# Mutating a minibinder against an L,D-TPase catalytic domain-containing protein

The target is an L,D-TPase catalytic domain-containing protein from Hyphomicrobiales.

Target sequence: MNSKSRGAFVAIALSSGLLVSGCSSFDGAPSRILGYAFNGSLSGTYGSFEDNGRIVPAIPASVLMDRNVRREVLWTGKEKPGTIVVDPENHYLFLVEEGGIARRYAIGVGKEGFAFSGTTTVKRKADWPGWTPTDNMIRRDPDRYGQFAGGVPGGLNNPLGARALYLYRGGRDTHFRIHGTNEPHTVGRSMSSGCIRMMNQDVIDLEDRVPIGTRVIVRRGAYEDGAATV

Starting minibinder sequence: MPDPLDRAEDAVTALLDARPDGPRRAAMERARDVLRDRAEDLRDFGFPPLRPGSLQSMYFVQLLEHTFPELDDDVFSAIDAALA

A model of the two together, with the target as the first chain:
């Protein structure tokens, strides 16, 4: 493919020197240039598309702030290519690539006091994952949750979104997941506990690039409660 | 109309108040704070409140269980009732 989009997307951005002024936000440094190529990436990368028989909706413009758009960045860490590094404090996930580069994705995460940290492995992946209440939820309220014991199918109303990567440590399910969302507005923020949420377009891109067995390192936040460490 | 997460926060606060020397107070306070913070975040960003009885609300309760596995069932029952 035309990696695509380079020429056309650049052309879109040039219509306006005032795009430069719109990029005067601290994140959007002007020659970013590549705001032009960036703009092309936004319309193609985060637009609506069909995935496995479902339409993934376009990401609203309010979510597509410069800091939330995936991009290649310099990587100076020691992790091997193919490793996922999660930075919950800054709301980013990095897939380390060859050549001192990482692919950076915006994430939504829980507050630091609830953040999982440490090294895990992707043990299972799912397209359009289903959701199932815990055994405790069903025991506690069988009339409400019992109807879902067989699982709620994946779909646009499912909070897990288009993909889930299931994180294990020592053969045990950590219950920590990297997954999509039906609430893309929460990406780039500390909104609730537990899982790492991504825009569906981003988690699909990530899932396509990482095999089962991929190492995931979740960094500790700025404040850490030892009880929250795995 | 009270926000369902504000109702859930109030319910946990009531349990804390009824149990001044009760166990797991720190974890209950953190759970209460998560409920309040989520409601505030939704309001601050102009998002709709968490819809009672929705799959999203049930998933949120599941996340709370995984985050606070030490809390007693009656805490989660109170949260469930507020979000039902």

Every structure and binding effect described here comes from computational prediction, and none has been measured.

## Helices 3 and 4

The first mutant, D80H in the binder's helix 4, gives a predicted loss in binding. In the parent (the best design so far), D80 forms a salt bridge with the target's R140 and hydrogen-bonds to its Y145. Histidine keeps a hydrogen bond to Y145 and adds others to the target's D141 and R144, but the salt bridge is gone. The likely lesson is that a largely neutral ring, even a well-connected one, cannot replace a negative charge between these arginines. D80 stays.

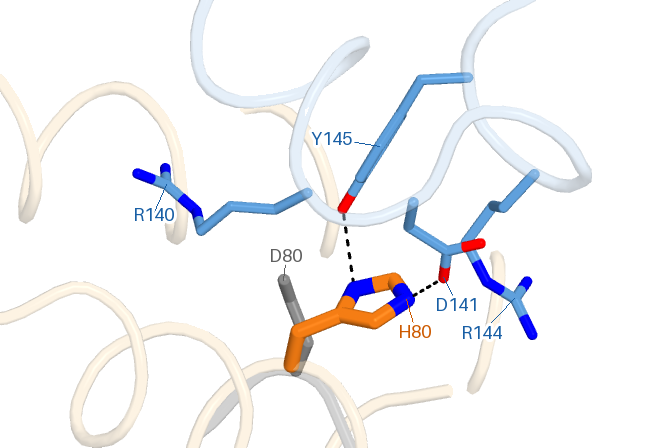
D80H beside target residues R140, D141, R144 and Y145, with the old side chain in gray, the new one in orange and the target's residues in blue. Dashes in these pictures mark polar contacts in a single prediction; the text follows the consensus of the predictions, so the two can differ.

S77G, also in helix 4, leaves predicted binding about the same. The serine only grazes the target's R140, and so does the glycine. Glycine generally makes a helix less stable, but no clear cost appears here, and the serine side chain seems to contribute little to the interface. The parent keeps S77.

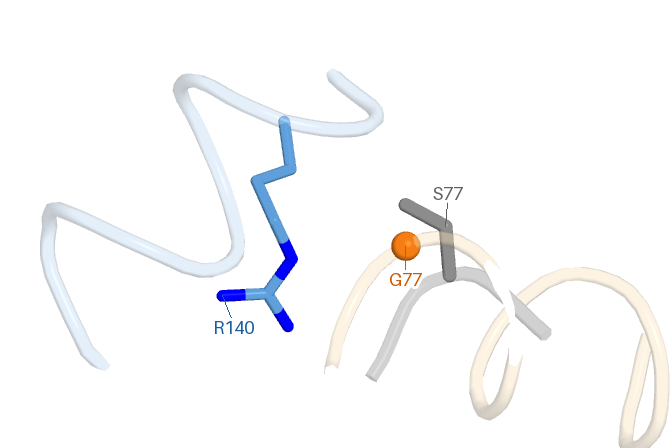
S77G with target residue R140.

In helix 3, Y59I produces no appreciable change in predicted binding. The tyrosine lies against the target's W131, P159, L160 and H179, and hydrogen-bonds to H179. The shorter isoleucine retains W131 and P159 but reaches neither L160 nor H179. Nearby, the binder's Q56 picks up contact with the target's P159 and loses its hydrogen bond to N182.

The contacts alone would suggest a loss. Perhaps covering the nonpolar W131 and P159 is the main job of this position, and either side chain can do it. With no advantage to the mutation, Y59 remains.

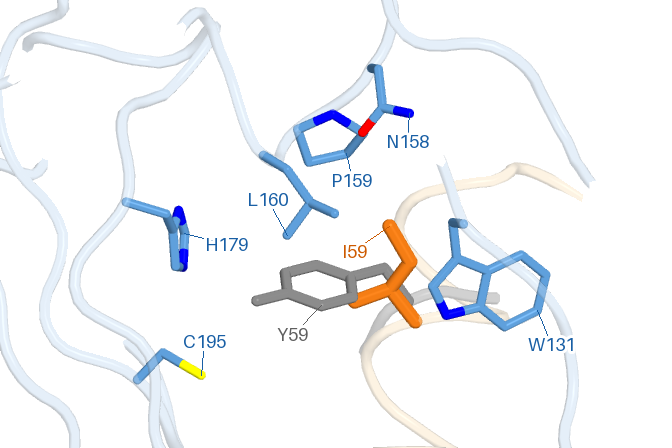
Y59I among target residues W131, N158, P159, L160, H179 and C195.

The mutant F76D, back in helix 4, is predicted to bind about as well as the parent. Phenylalanine rests against the target's R140, and aspartate keeps that contact while adding a salt bridge. An arginine can pair with either an aromatic face or a carboxylate, so this may be an even trade. R140 also already has acidic partners in the binder's E65 and D80, which could limit the value of another. The mutation is not kept.

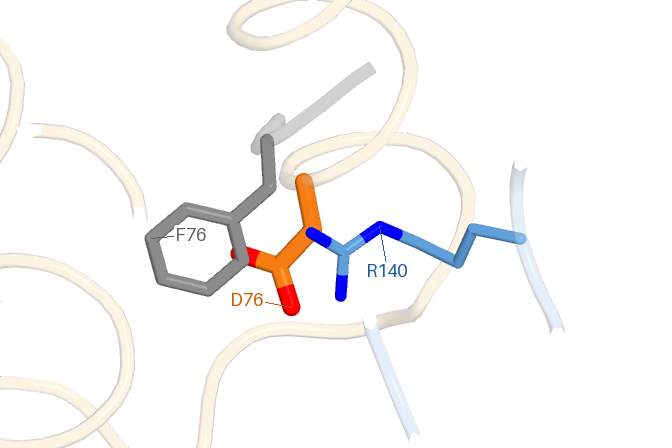
F76D next to target residue R140.

## Helix 2, the loop after it, and helix 4

F45W enlarges an aromatic side chain in helix 2, and the predicted effect is neutral. F45 sits against the target's R189, while the broader tryptophan ring touches both R189 and M191. At the same time, the binder's R38 loses its contact with M191. There is evidently room in the model for a larger residue, but filling it brings no clear benefit, so the parent is unchanged.

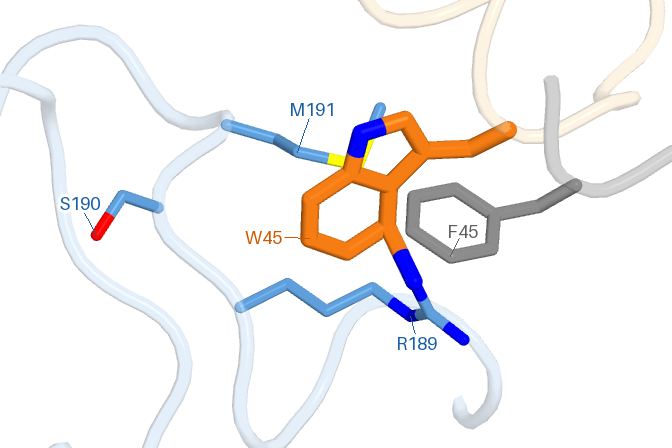
F45W alongside target residues R189, S190 and M191.

Predicted binding also holds steady with F47H, in the loop after helix 2. Both phenylalanine and histidine lie against the target's H185. Histidine is more polar but still presents a flat ring, which may be all that this contact requires. F47 is retained.

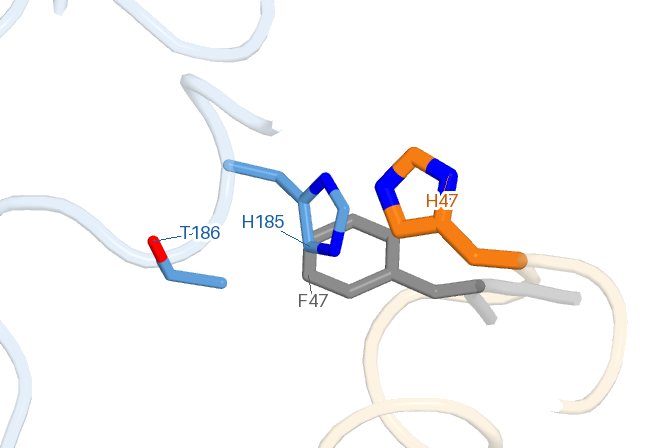
F47H with target residues H185 and T186.

With D73Y in helix 4, the prediction shows neither gain nor loss. D73 forms a salt bridge with the target's R139 and leans on R140. Tyrosine gives up the salt bridge and keeps the R140 contact. Elsewhere, the binder's S77 settles against R140, and its D41 gains a hydrogen bond to the backbone of the target's S192.

These additions may compensate, or the R139 salt bridge may be worth little, as ion pairs exposed to water often are. Either way, acidic residues in the same helix need not matter equally. The parent keeps D73.

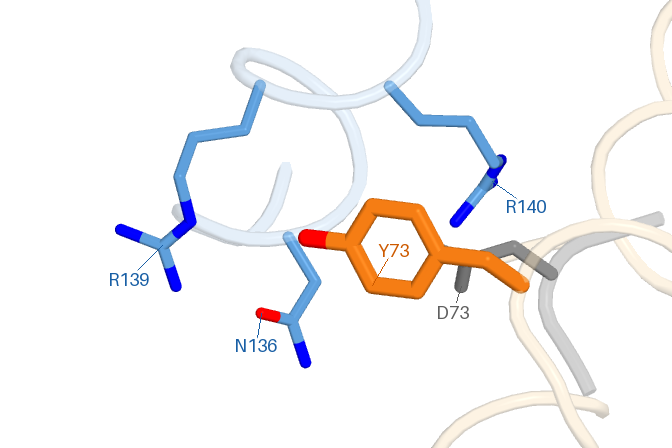
D73Y near target residues N136, R139 and R140.

F45M puts a flexible, nonaromatic side chain into helix 2 and leaves predicted affinity essentially level. Like tryptophan, methionine preserves the contact with the target's R189 and extends to M191. Since phenylalanine, tryptophan and methionine fare alike, the position probably calls for a sizeable nonpolar group with no particular shape. F45 stays in place.

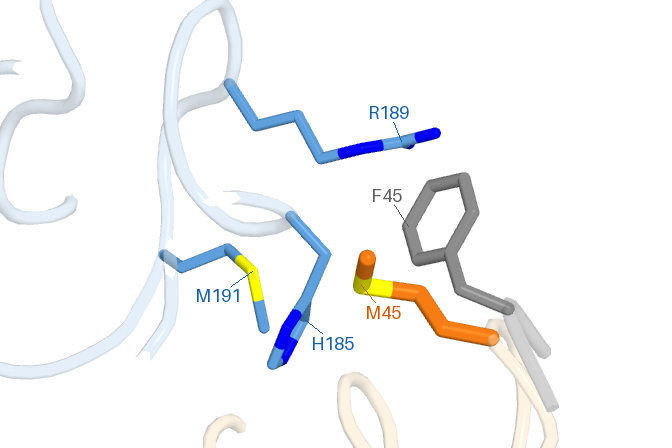
F45M with target residues H185, R189 and M191.

Removing a charge from helix 2 with D37Q makes little difference to predicted binding. D37 both touches the target's K111 and forms a salt bridge with it, whereas glutamine keeps only the touch. Lysine is long and mobile, and water competes for its charge, which may explain why this pairing is dispensable. The mutation is set aside.

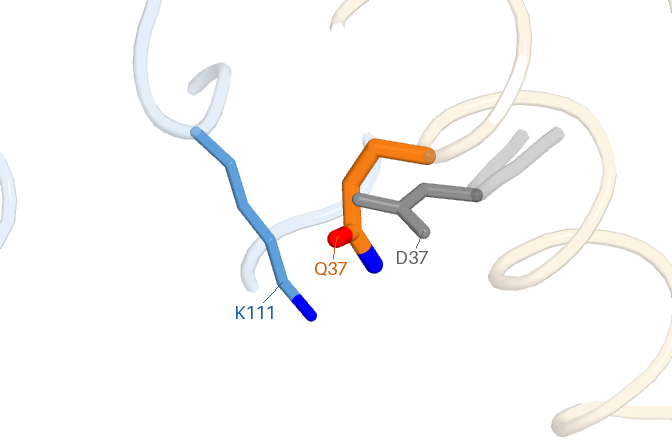
D37Q beside target residue K111.

S77E adds a charge to helix 4, and predicted binding again matches the parent's. Glutamate makes fuller contact with the target's R140 than serine does, but forms no salt bridge with it. The binder's E65 also gains contact with the target's T134 and a hydrogen bond to N136, without a net benefit. Taken with S77G, this suggests that position 77 is a tolerant, peripheral site. Serine is retained.

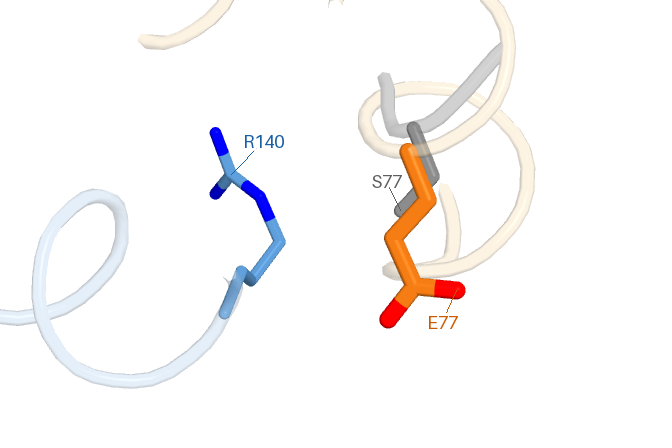
S77E next to target residue R140.

## The loop after helix 3 and the end of helix 4

F68R, in the loop after helix 3, brings a predicted gain in binding. The phenylalanine has no consistent contact with the target, and the arginine only brushes A227, near the target's C terminus. Other changes appear in the binder's helix 3, where Q56 meets the target's P159, and E65 lies against T134 and hydrogen-bonds to N136.

These contacts do not readily explain the gain, since the same Q56 and E65 changes occur in neutral mutants. One possibility is that a positive charge suits the neighborhood of the target's acidic E112, although this mutant shows no salt bridge there. The F68R mutant becomes the new parent.

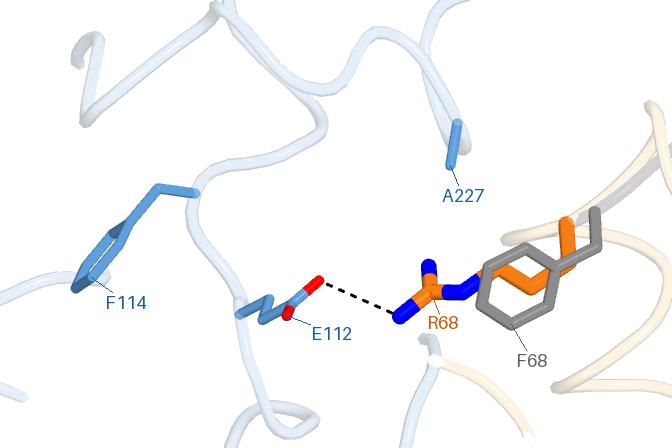
F68R with target residues E112, F114 and A227.

Made on this parent, D80Y in helix 4 causes a large predicted loss. The parent's D80 forms a salt bridge with the target's R140, hydrogen-bonds to Y145 and makes a backbone hydrogen bond to R144. With tyrosine, the complex cannot be modelled reliably, so there are no new contacts to interpret.

Both histidine and tyrosine remove the negative charge and introduce a ring. The site therefore seems to favor a compact acid, and the greater bulk of tyrosine may account for its heavier penalty. D80 is kept.

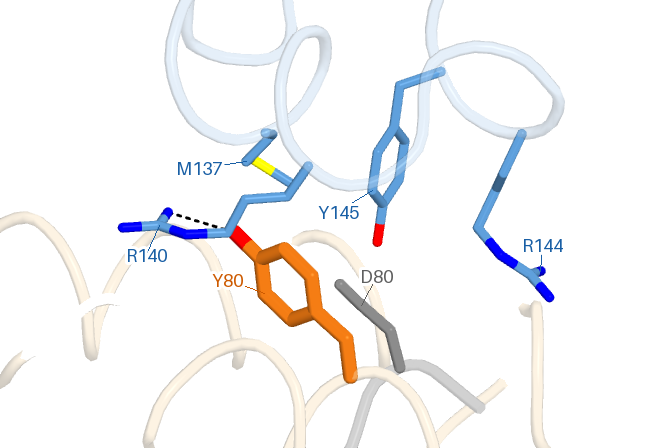
D80Y with target residues M137, R140, R144 and Y145.

## The face of helix 3

L55I, an exchange between isomers in helix 3, results in a predicted loss. Leucine nestles among the target's W131, V152, N158 and P159. Isoleucine keeps W131, V152 and P159 but loses N158. Further along the helix, the binder's Q56 parts from P159, and E65 loses its close fit against T134 and its hydrogen bond to N136.

Isoleucine branches closer to the backbone than leucine does, so it may fit this hollow less well and shift the helix a little. Equal size and similar hydrophobicity do not guarantee an equal fit. The parent retains L55.

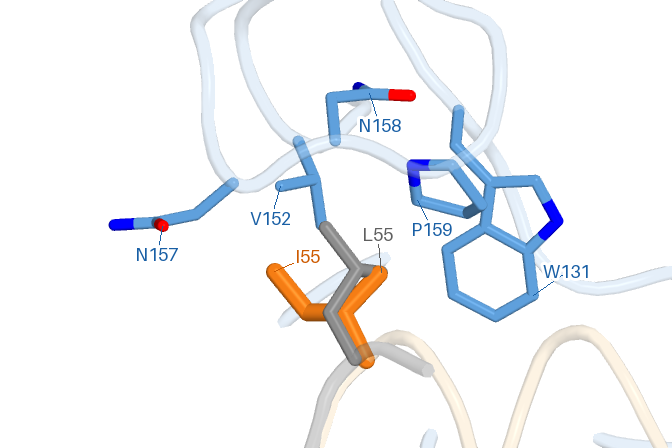
L55I among target residues W131, V152, N157, N158 and P159.

For V61P, in the middle of the same helix, the outcome is a predicted loss. Valine makes a nonpolar contact with the target's M137, while proline loses it and only skims Y145. The binder's Q56 also loses its hydrogen bond to the target's E183. Proline lacks the backbone NH needed for helical hydrogen bonding, so the cost plausibly combines a missing contact with strain in the helix that carries much of the interface. V61 stays.

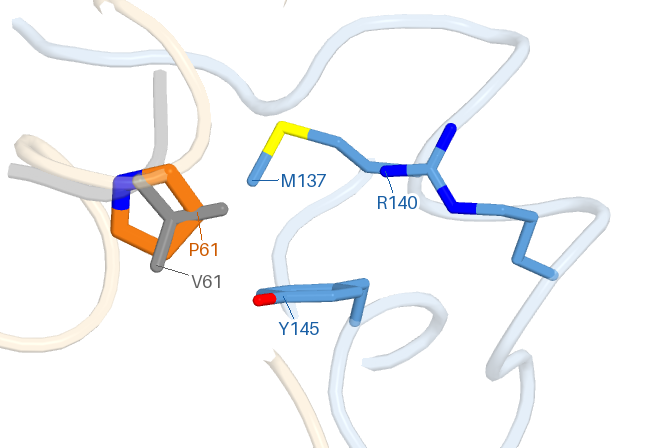
V61P near target residues M137, R140 and Y145.

At the C-terminal end of helix 3, H66F yields a predicted gain. Histidine contacts the target's H175, and phenylalanine keeps that contact while also lying against T134. The slightly larger, nonpolar ring probably covers this surface better, and it has no polar atoms that must shed water on binding. This mutation is carried forward alongside F68R.

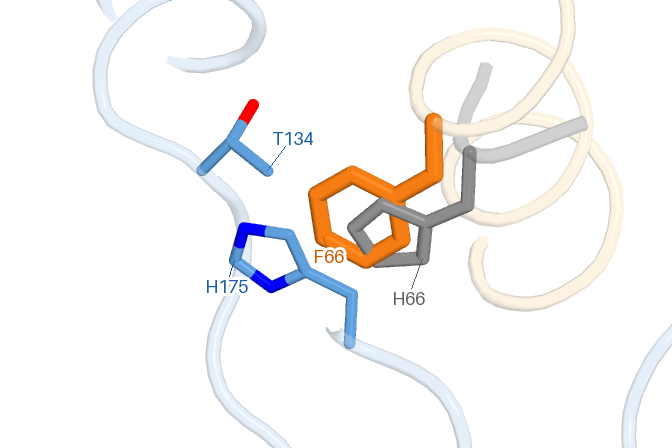
H66F with target residues T134 and H175.

## What the target wants from a binder

The best design overall combines F68R and H66F. It shows a large predicted gain over the starting minibinder, and its interface is modelled with confidence.

Final sequence: MPDPLDRAEDAVTALLDARPDGPRRAAMERARDVLRDRAEDLRDFGFPPLRPGSLQSMYFVQLLEFTRPELDDDVFSAIDAALA

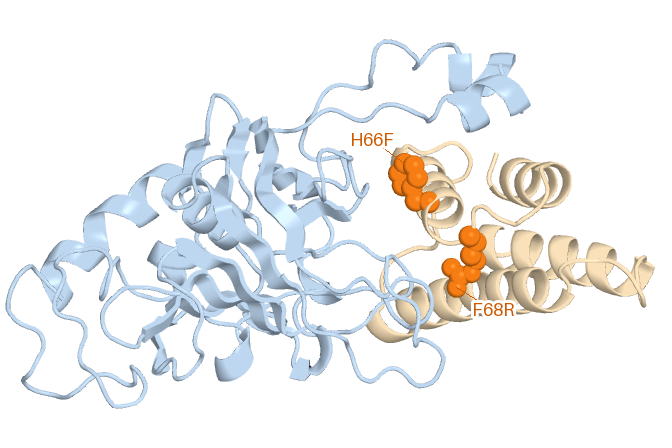
The whole final complex, with the target in pale blue, the binder in pale orange and the side chains that differ from the start as orange spheres.

The predictions favor an intact helix 3 laid across the largely nonpolar surface around the target's W131. Binder position 55 prefers leucine to isoleucine, and V61 covers the target's M137. Position 59 accepts tyrosine or isoleucine against W131 and P159, while position 66 does better with phenylalanine than with histidine against T134 and H175. The binder's M58 adds nonpolar contact, and its Q56, Q62 and E65 supply hydrogen bonds, though no mutant tests them directly.

Charge appears to matter at particular places. Position 80 favors aspartate, which in the final model forms salt bridges with the target's R140 and R144 and hydrogen-bonds to Y145. Position 68 favors arginine over phenylalanine. In the final model R68 forms a salt bridge with the target's E112, which fits an electrostatic benefit, although the original gain came without that contact.

Binder positions 37, 45, 47, 73, 76 and 77 tolerate the substitutions tried, and extra contacts there bring no clear predicted gain. The changes that the predictions argue against are histidine or tyrosine in place of D80, branching close to the backbone at position 55, and proline in the middle of helix 3.